The target is a STAS domain-containing protein from Planctomycetaceae.

Target sequence: MARHLKIFQVEKEPPCIFVTPLGQGASFRYADLQMESNSVRTLVADQTVPLLIIDLKNMNYFGSEFIGALITLGREKKLRGGKVAICSANPNMYDVLKGMSLFKLWPYFESRDEAIAGLSGESA

Starting nanobody, numbered sequentially along the chain: QVQLQESGGGLVQAGGSLRLSCAASGNRRDLLIMGWYRQAPGKEREFVAAITRSSMTYYADSVKGRFTISRDNAKNTVYLQMNSLKPEDTAVYYCASGIGKYWGQGTQVTVSS

Predicted structure:
């Protein structure tokens, strides 16, 4: 059952699941982030969608709690034998995430299409 | 534009086997991941198996060990070998590509007990 989500957009298109943070500003409460992250984690655990793509095209802010939520989603997928990719970060967000070594955990791609190709094992 | 045509469905007794084929045409990007889904009457369409152009495979738990997906990239054709069929495998089977963007018309598989 899909819940109404305000912080994340989730699209299941087996074998892929796309998680797109919506980039809302300071209007998100920490409790709302925690609740939505738990709902998204349940959706990510679905074994019919082993390829998780975290699409950062709309992410315009960062905070340690939000980044931690993304890491938790990726770890959830990896524990179930799936694959994770991150894509489409704007330059400022890319620099922050690289500085936090996020891309040592999950491969980064410039676009959703490139992430799909990368997780499909297609060489450039 | 992608076109997908399934074949190989039919009626089979429980324990039997069928092999489905999906002939595809389209650009390489839209055929990177191809797969099979199924829909029984009154139920939502569910994932069965997927295969990438580099032949990495993914299966729903309900079919692991019984179904094998394969592809012939030269012919743009994807196959689903279905062994040890059960009545609960009865469904219309759909070929898909482009991460759910393109779908075939479906082929009926009926497994009698």
């Amino acid at each position: 059952m899909a819940r109404h989500l305000k912080i994340f957009q989730v699209e299941k298109e087996p074998p892929c699941i796309f998680v797109t943070p919506l980039g809302q500003g300071a209007s998100f409460r920490y409790a709302d982030l925690q609740m939505e992250s738990n709902s998204v984690r349940t959706l990510v655990a679905d074994q019919t969608v082993p390829l998780l793509i975290i699409d950062l095209k709309n992410m315009n802010y960062f905070g340690s709690e939000f980044i931690g939520a993304l890491i938790t989603l990726g770890r959830e997928k990896k524990l179930r034998g799936g694959k994770v990719a991150i894509c489409s970060a704007n330059p400022n967000m890319y620099d922050v995430l690289k500085g936090m070594s996020l891309f040592k955990l999950w491969p980064y791609f410039e676009s959703r299409d490139e992430a799909i190709a990368g997780l499909s094992g297609e060489s450039a | 534009q992608v076109q997908l045509q399934e074949s190989g469905g039919g009626l089979v007794q429980a324990g039997g086997s069928l092999r489905l084929s999906c002939a595809a045409s389209g650009n390489r990007r839209d055929l990177l991941i191809m797969g099979w889904y199924r829909q029984a009457p009154g139920k939502e369409r569910e994932f069965v198996a997927a295969i990438t152009r580099s032949s990495m495979t993914y299966y729903a738990d309900s079919v692991k060990g019984r179904f094998t997906i394969s592809r012939d990239n030269a012919k743009n054709t994807v196959y689903l070998q279905m062994n040890s069929l059960k009545p609960e495998d009865t469904a219309v089977y759909y070929c898909a590509s482009g991460i759910g963007k393109y779908w075939g018309q479906g082929t009926q598989v009926t497994v009698s007990s």

All structures and outcomes described here are computed predictions, and no binding has been measured.

## Design 1: D30S/I99F

With D30S/I99F, the nanobody is expected to be a weaker binder than its parent sequence, the starting design. Its Asp30, in CDR1, has no stable contact, while Ile99, in CDR3, packs against the target's Glu13, Cys16, Phe18 and Ile116. The variant cannot be docked reliably. A rigid phenylalanine ring may suit that patch poorly, but the edits cannot be judged separately.

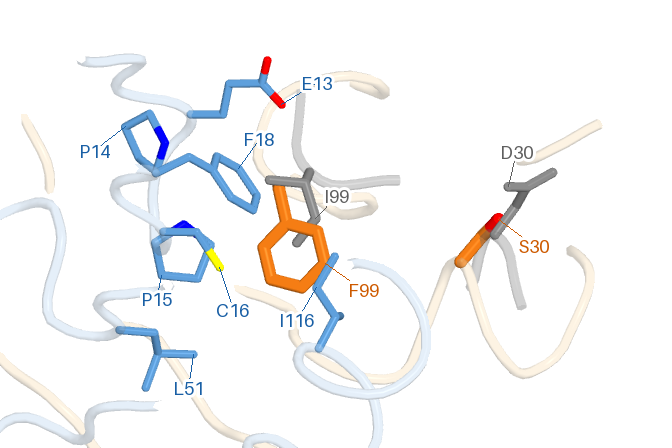
D30S/I99F is shown with the target's Glu13, Cys16, Phe18 and Ile116, with old side chains in gray, new ones in orange and target residues in blue. These views use one predicted model apiece and draw its polar contacts as dashes; the text goes by what most predictions agree on, which may be fewer bonds.

## Design 2: I99L/G100D

The I99L/G100D design is expected to bind more weakly than the parent sequence. Leucine keeps position 99 hydrophobic, whereas aspartate adds a negative charge where the binder's Gly100 grazes the target's Glu13. Repulsion is plausible, although no dependable binding geometry emerges to test that idea.

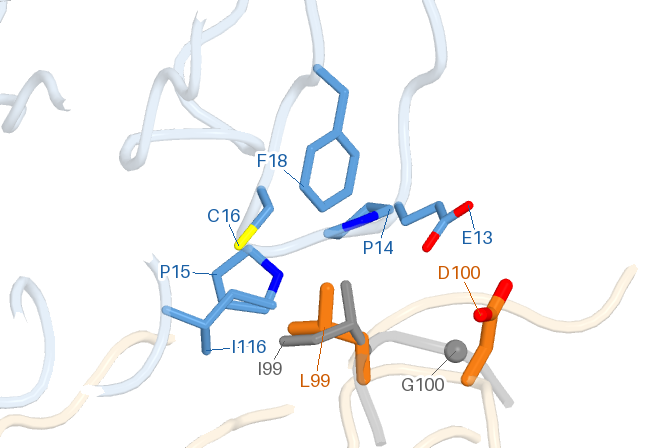
I99L/G100D is shown near the target's Glu13, Cys16, Phe18 and Ile116.

## Design 3: L32Y/T52L

A weaker binder is also expected from L32Y/T52L. In the parent sequence, CDR1's Leu32 rests on the target's Ala117 and Glu122, and CDR2's Thr52 packs against the target's Ser120 and hydrogen-bonds to its backbone. Both replacements are larger, and leucine lacks threonine's hydroxyl. Either change could matter, and the variant's placement is uncertain.

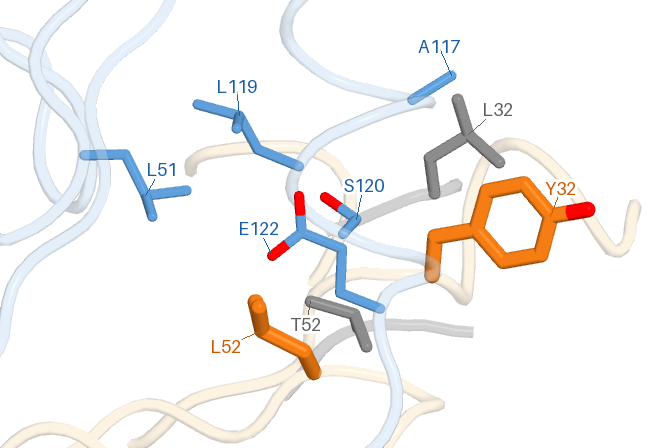
L32Y/T52L is shown beside the target's Ala117, Ser120 and Glu122.

## Design 4: Y58D/G100E

Y58D/G100E is expected to weaken binding. The binder's Tyr58, in CDR2, lies against the target's Pro50 and Leu51, a nonpolar surface that offers little to an aspartate. Glutamate at binder position 100 again puts an acid near the target's Glu13. Both explanations remain tentative because the model finds no convincing complex.

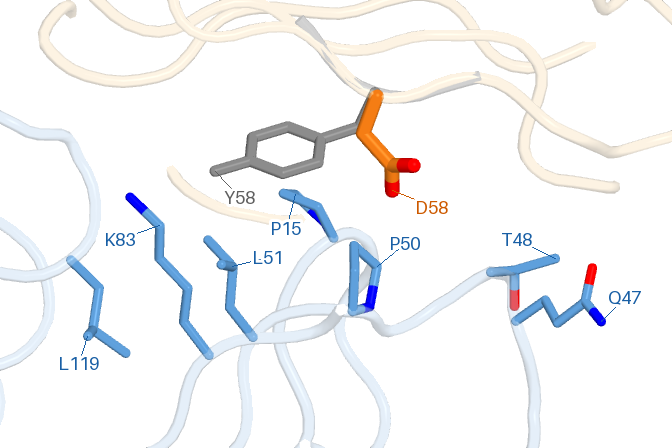
Y58D is shown near the target's Pro50 and Leu51, with the variant laid onto the parent sequence's pose.

## Design 5: I33Y/A50V

Combining I33Y/A50V gives what is expected to be a weaker binder. The binder's Ile33 (CDR1) and Ala50 (CDR2) both pack on the target's Pro15, and Ile33 also reaches the target's Ile116. Enlarging both may crowd the space around that proline, though the new contacts cannot be modelled with confidence.

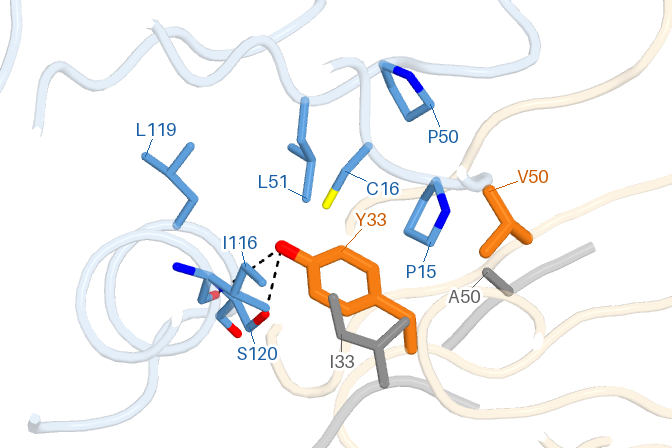
I33Y/A50V is shown with the target's Pro15 and Ile116.

## Design 6: L32I/T52N

For L32I/T52N, predicted binding falls below that of the parent sequence. Isoleucine moves the branch point of the side chain that rests on the target's Ala117 and Glu122. Asparagine can form hydrogen bonds, but may not reproduce threonine's bond to the backbone of the target's Ser120. Even these conservative edits leave the binder without a reliable placement.

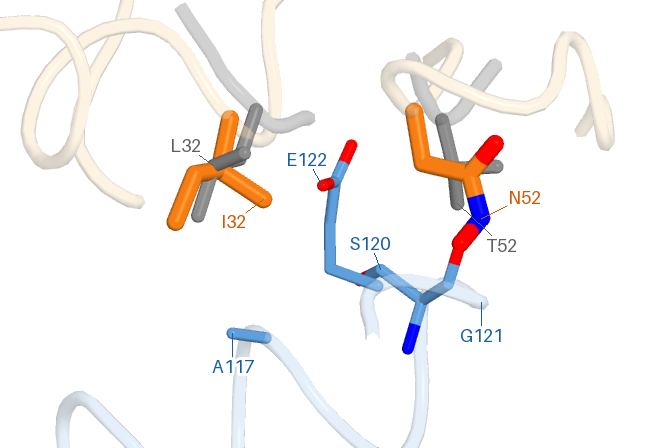
L32I/T52N is shown next to the target's Ala117, Ser120 and Glu122.

## Design 7: T52Q/Y58F

T52Q/Y58F is expected to yield a weaker binder. Glutamine is longer than the threonine that fits against the target's Ser120, while phenylalanine keeps the ring that meets the target's Pro50 and Leu51 but drops its hydroxyl. The predicted complex is too uncertain to reveal which difference matters.

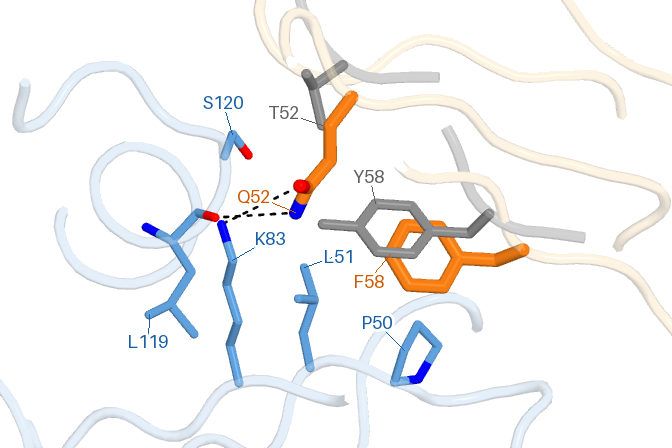
T52Q/Y58F is shown with the target's Pro50, Leu51 and Ser120.

## Design 8: Y58P

Y58P is expected to make a much stronger binder, and this design becomes the parent sequence. Where tyrosine lies on the target's Pro50 and Leu51, proline packs on Pro15, Thr48 and Pro50, and the whole nanobody shifts. The binder's Arg29 gains salt bridges to the target's Glu114 and Glu122 and packs on Ala117. Meanwhile, the binder's Arg28 loses its salt bridge to Glu122, and its framework Tyr37 loses both packing and a backbone hydrogen bond with the target's Pro14.

Proline's compact, rigid ring probably lets the binder seat itself differently, so a single edit reorganizes distant contacts.

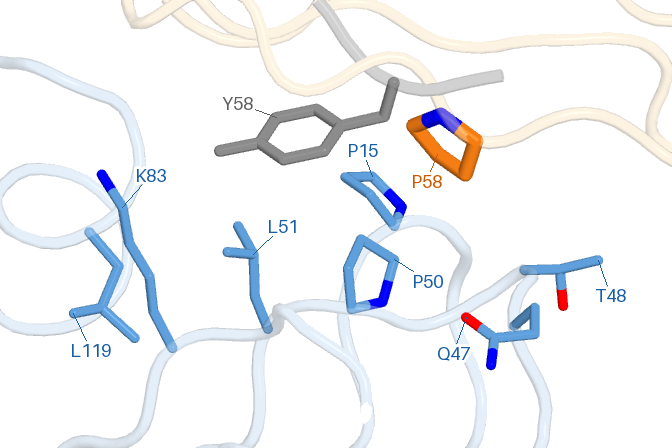
Y58P is shown among the target's Pro15, Thr48, Pro50 and Leu51.

## Design 9: A50H/P58S

Against the new parent sequence, A50H/P58S is expected to be a far weaker binder. Histidine adds a bulky ring where the binder's Ala50 meets the target's Pro15, and serine removes the proline ring nestled against Pro15, Thr48 and Pro50. No trustworthy complex results, and crowding, lost packing or both could be responsible.

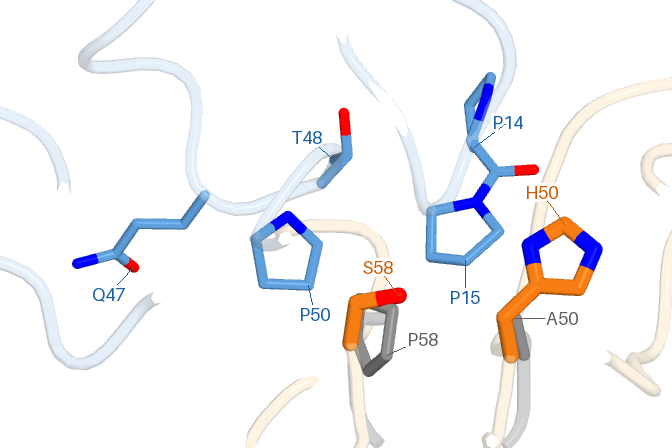
A50H/P58S is shown near the target's Pro15, Thr48 and Pro50.

## Design 10: T52H/P58I

Expected binding drops sharply with T52H/P58I. The binder's Thr52 packs on the target's Ser120, where histidine would need more room. Isoleucine keeps position 58 nonpolar but lacks proline's shape and backbone constraint at the target's Pro15, Thr48 and Pro50. The variant docks unreliably, so neither edit can be singled out.

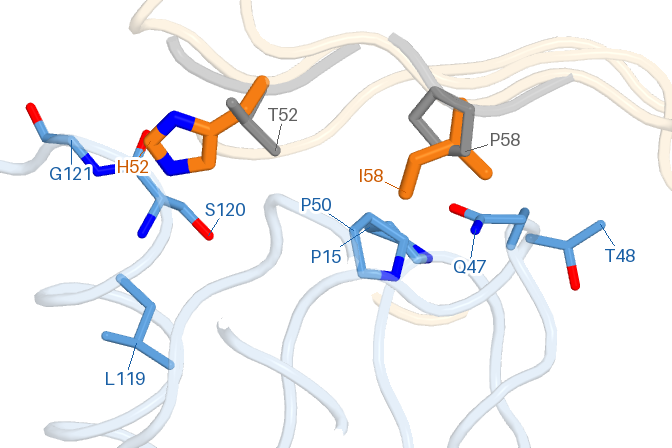
T52H/P58I is shown with the target's Pro15, Thr48, Pro50 and Ser120, with the variant laid onto the parent sequence's pose.

## Design 11: I33V/Y59E

The I33V/Y59E variant is expected to be a much weaker binder. In the parent sequence, Ile33 touches the target's Pro15 and Ser120, but the shorter valine reaches only Pro15. Position 59, in CDR2, just brushes the target's Thr48 as either tyrosine or glutamate. The binder also loses Ser54's hydrogen bond to the target's Lys83 and Met56's packing on Gly82. These losses suggest a looser fit, without showing which edit causes it.

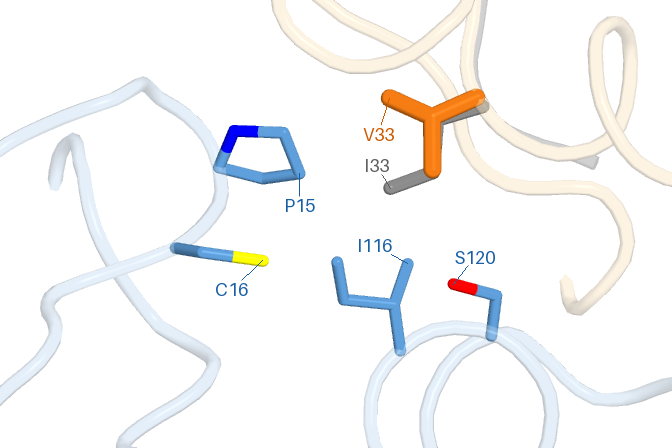
I33V is shown beside the target's Pro15 and Ser120.

## Design 12: S54D

S54D is expected to leave binding about unchanged, and it is not adopted here. The binder's Ser54, in CDR2, hydrogen-bonds to the target's Lys83 and makes a backbone-to-backbone bond with Ser120. Aspartate instead forms a salt bridge with Lys83 and packs on Gly121. The charges are complementary, but the new contacts seem only to repay those given up.

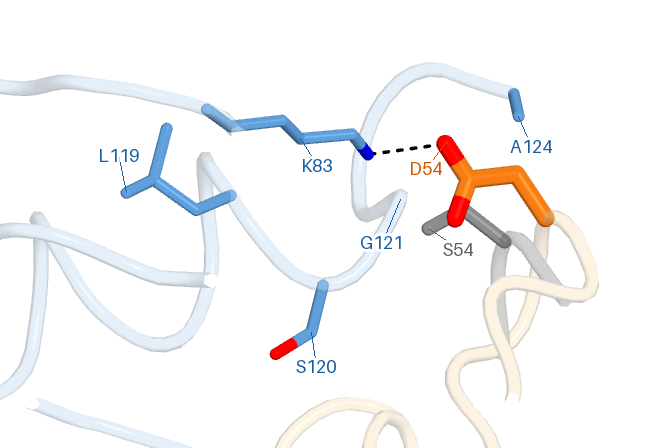
S54D is shown with the target's Lys83, Ser120 and Gly121.

## Design 13: P58F

A far weaker binder is expected from P58F alone. Replacing the proline that packs on the target's Pro15, Thr48 and Pro50 leaves no credible docked arrangement. Phenylalanine is amply hydrophobic, which suggests that this site depends on proline's compact shape or rigidity more than on nonpolar surface alone.

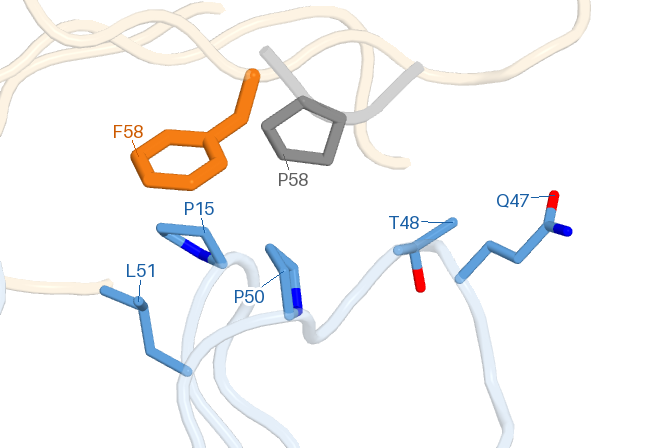
P58F is shown near the target's Pro15, Thr48 and Pro50.

## Design 14: M56I/I99L

M56I/I99L is expected to be a stronger binder, and both edits enter the parent sequence. In CDR2, Met56 packs on the target's Pro50, Leu51, Gly82 and Lys83, whereas isoleucine keeps only Pro50 and Lys83. At binder position 99, leucine retains the target's Cys16 and Ile116 and trades Glu13 for Phe18. The binder's Ser54 loses its hydrogen bond to Lys83.

Leucine may be a better match for the nonpolar patch, and isoleucine is less flexible than methionine, but neither edit is tested alone. I99L also appears in design 2, where the partner edit and parent sequence differ.

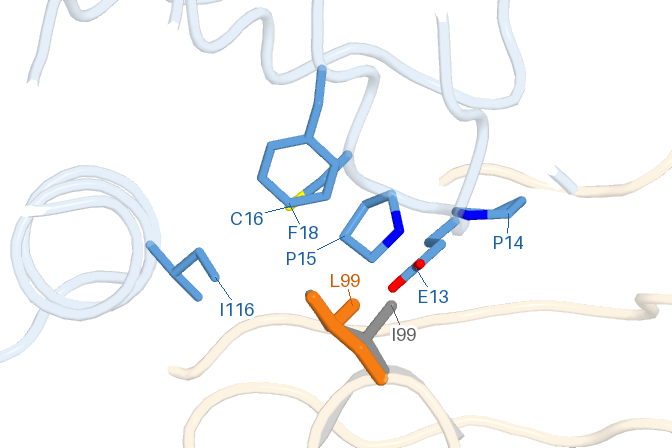
I99L is shown with the target's Glu13, Cys16, Phe18 and Ile116.

## Design 15: Y59F/L99F

With Y59F/L99F, binding is expected to be much weaker. Binder position 59 still only skims the target's Thr48. Phenylalanine at 99 keeps leucine's contacts with the target's Cys16, Phe18 and Ile116 and adds Glu13. The contacts do not explain the decline, and touching more of the target evidently does not guarantee a better prediction.

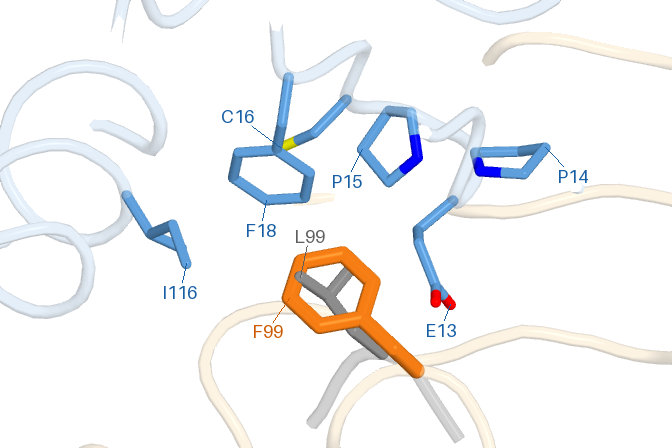
L99F is shown against the target's Glu13, Cys16, Phe18 and Ile116.

## Design 16: L99Y

On its own, L99Y is expected to produce a weaker binder. Tyrosine keeps the target's Phe18 and Ile116 and picks up Glu13, but loses leucine's contact with Cys16. Together with the phenylalanine variants, this suggests that the patch accommodates a branched aliphatic side chain better than a flat ring.

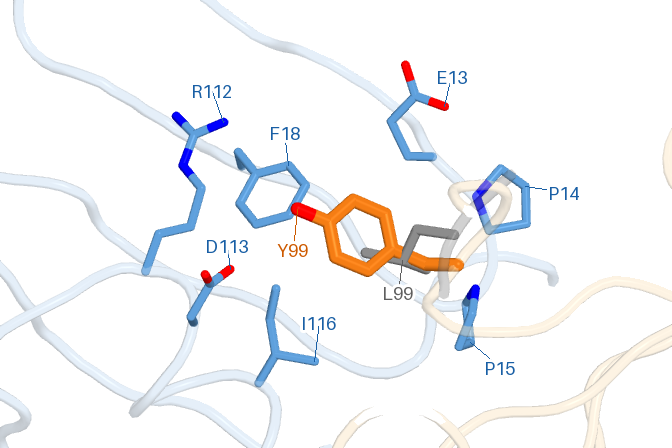
L99Y is shown near the target's Glu13, Phe18 and Ile116.

## Design 17: P58N

The P58N design is expected to bind far more weakly than the parent sequence. Like proline, asparagine packs on the target's Pro15, Thr48 and Pro50, and it adds a hydrogen bond to the backbone of Thr48. However, the binder's framework Phe47 loses its packing on Thr48. The new bond apparently cannot make up for that loss and for the missing proline ring.

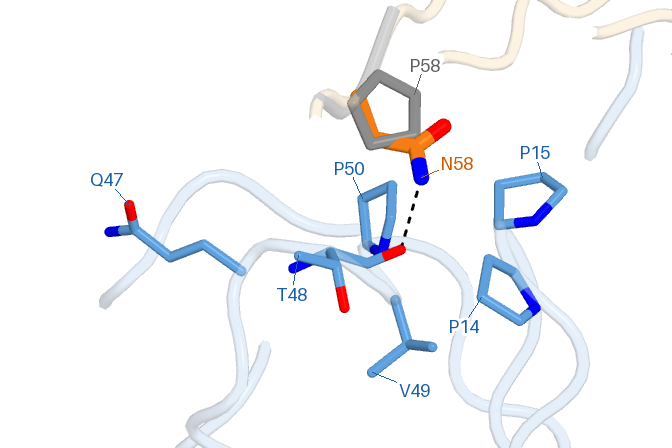
P58N is shown among the target's Pro15, Thr48 and Pro50.

## Design 18: S54D/G98A

S54D/G98A is expected to be a stronger binder, and both edits are kept. The binder's Asp54 exchanges serine's backbone bond with the target's Ser120 for a salt bridge to Lys83 and packing on Gly121, which the binder's Arg53 now also touches. The binder's Arg29 stops packing on the target's Glu122, and its Leu99 leaves Ile116. Position 98, in CDR3, has no stable contact as glycine or alanine.

Alanine may stiffen the loop. Alternatively, the salt bridge may be worth more than in design 12, since Ser54 in this parent sequence no longer bonds to Lys83. The paired edits leave the question open.

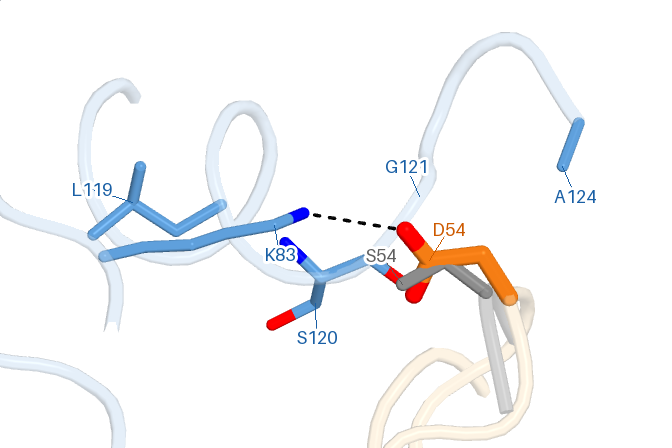
S54D is shown beside the target's Lys83, Ser120 and Gly121.

## What the target wants

The best design overall carries S54D/M56I/Y58P/G98A/I99L. It has a confidently modelled interface and is expected to be a much stronger binder than the starting nanobody.

Final sequence: QVQLQESGGGLVQAGGSLRLSCAASGNRRDLLIMGWYRQAPGKEREFVAAITRDSITPYADSVKGRFTISRDNAKNTVYLQMNSLKPEDTAVYYCASALGKYWGQGTQVTVSS

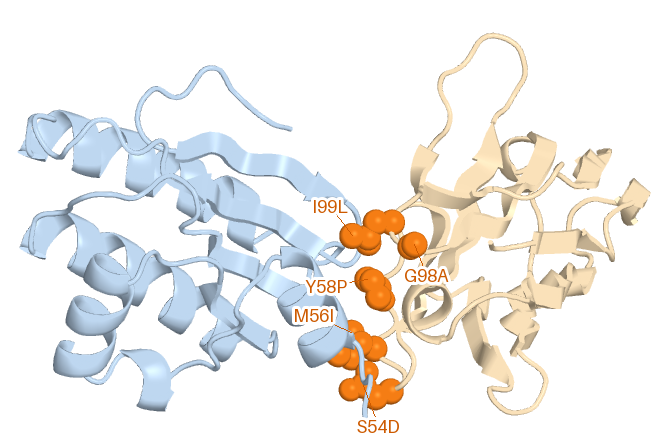
The whole final complex is shown with the target in pale blue, the binder in pale orange and side chains that differ from the start as orange spheres.

Above all, the predictions favor proline at binder position 58, against the target's Pro15, Thr48 and Pro50. Around it, the binder's Ile33 and small Ala50 meet Pro15, Phe47 covers Pro14 and Thr48, and Ile56 lies on Pro50 and Lys83. At position 99 they favor an aliphatic side chain such as leucine, facing the target's Glu13, Cys16 and Phe18.

Elsewhere, the favored design matches the target's charges, pairing its Arg29 with Glu114 and Glu122, and its Asp54 with Lys83. The binder's Leu32 rests on the target's Ala117 and Glu122, and its small Thr52 on Ser120. Binder residues Arg28 and Arg53 hydrogen-bond to the backbone near the target's C-terminus, and Lys64 bonds to the target's Gln47.

The predictions argue against replacing Pro58 or putting an aromatic ring at 99. More tentatively, because the evidence comes from paired edits, they disfavor larger residues at binder positions 50 and 52, changes to Leu32 or Ile33, and acids at position 100 beside the target's Glu13.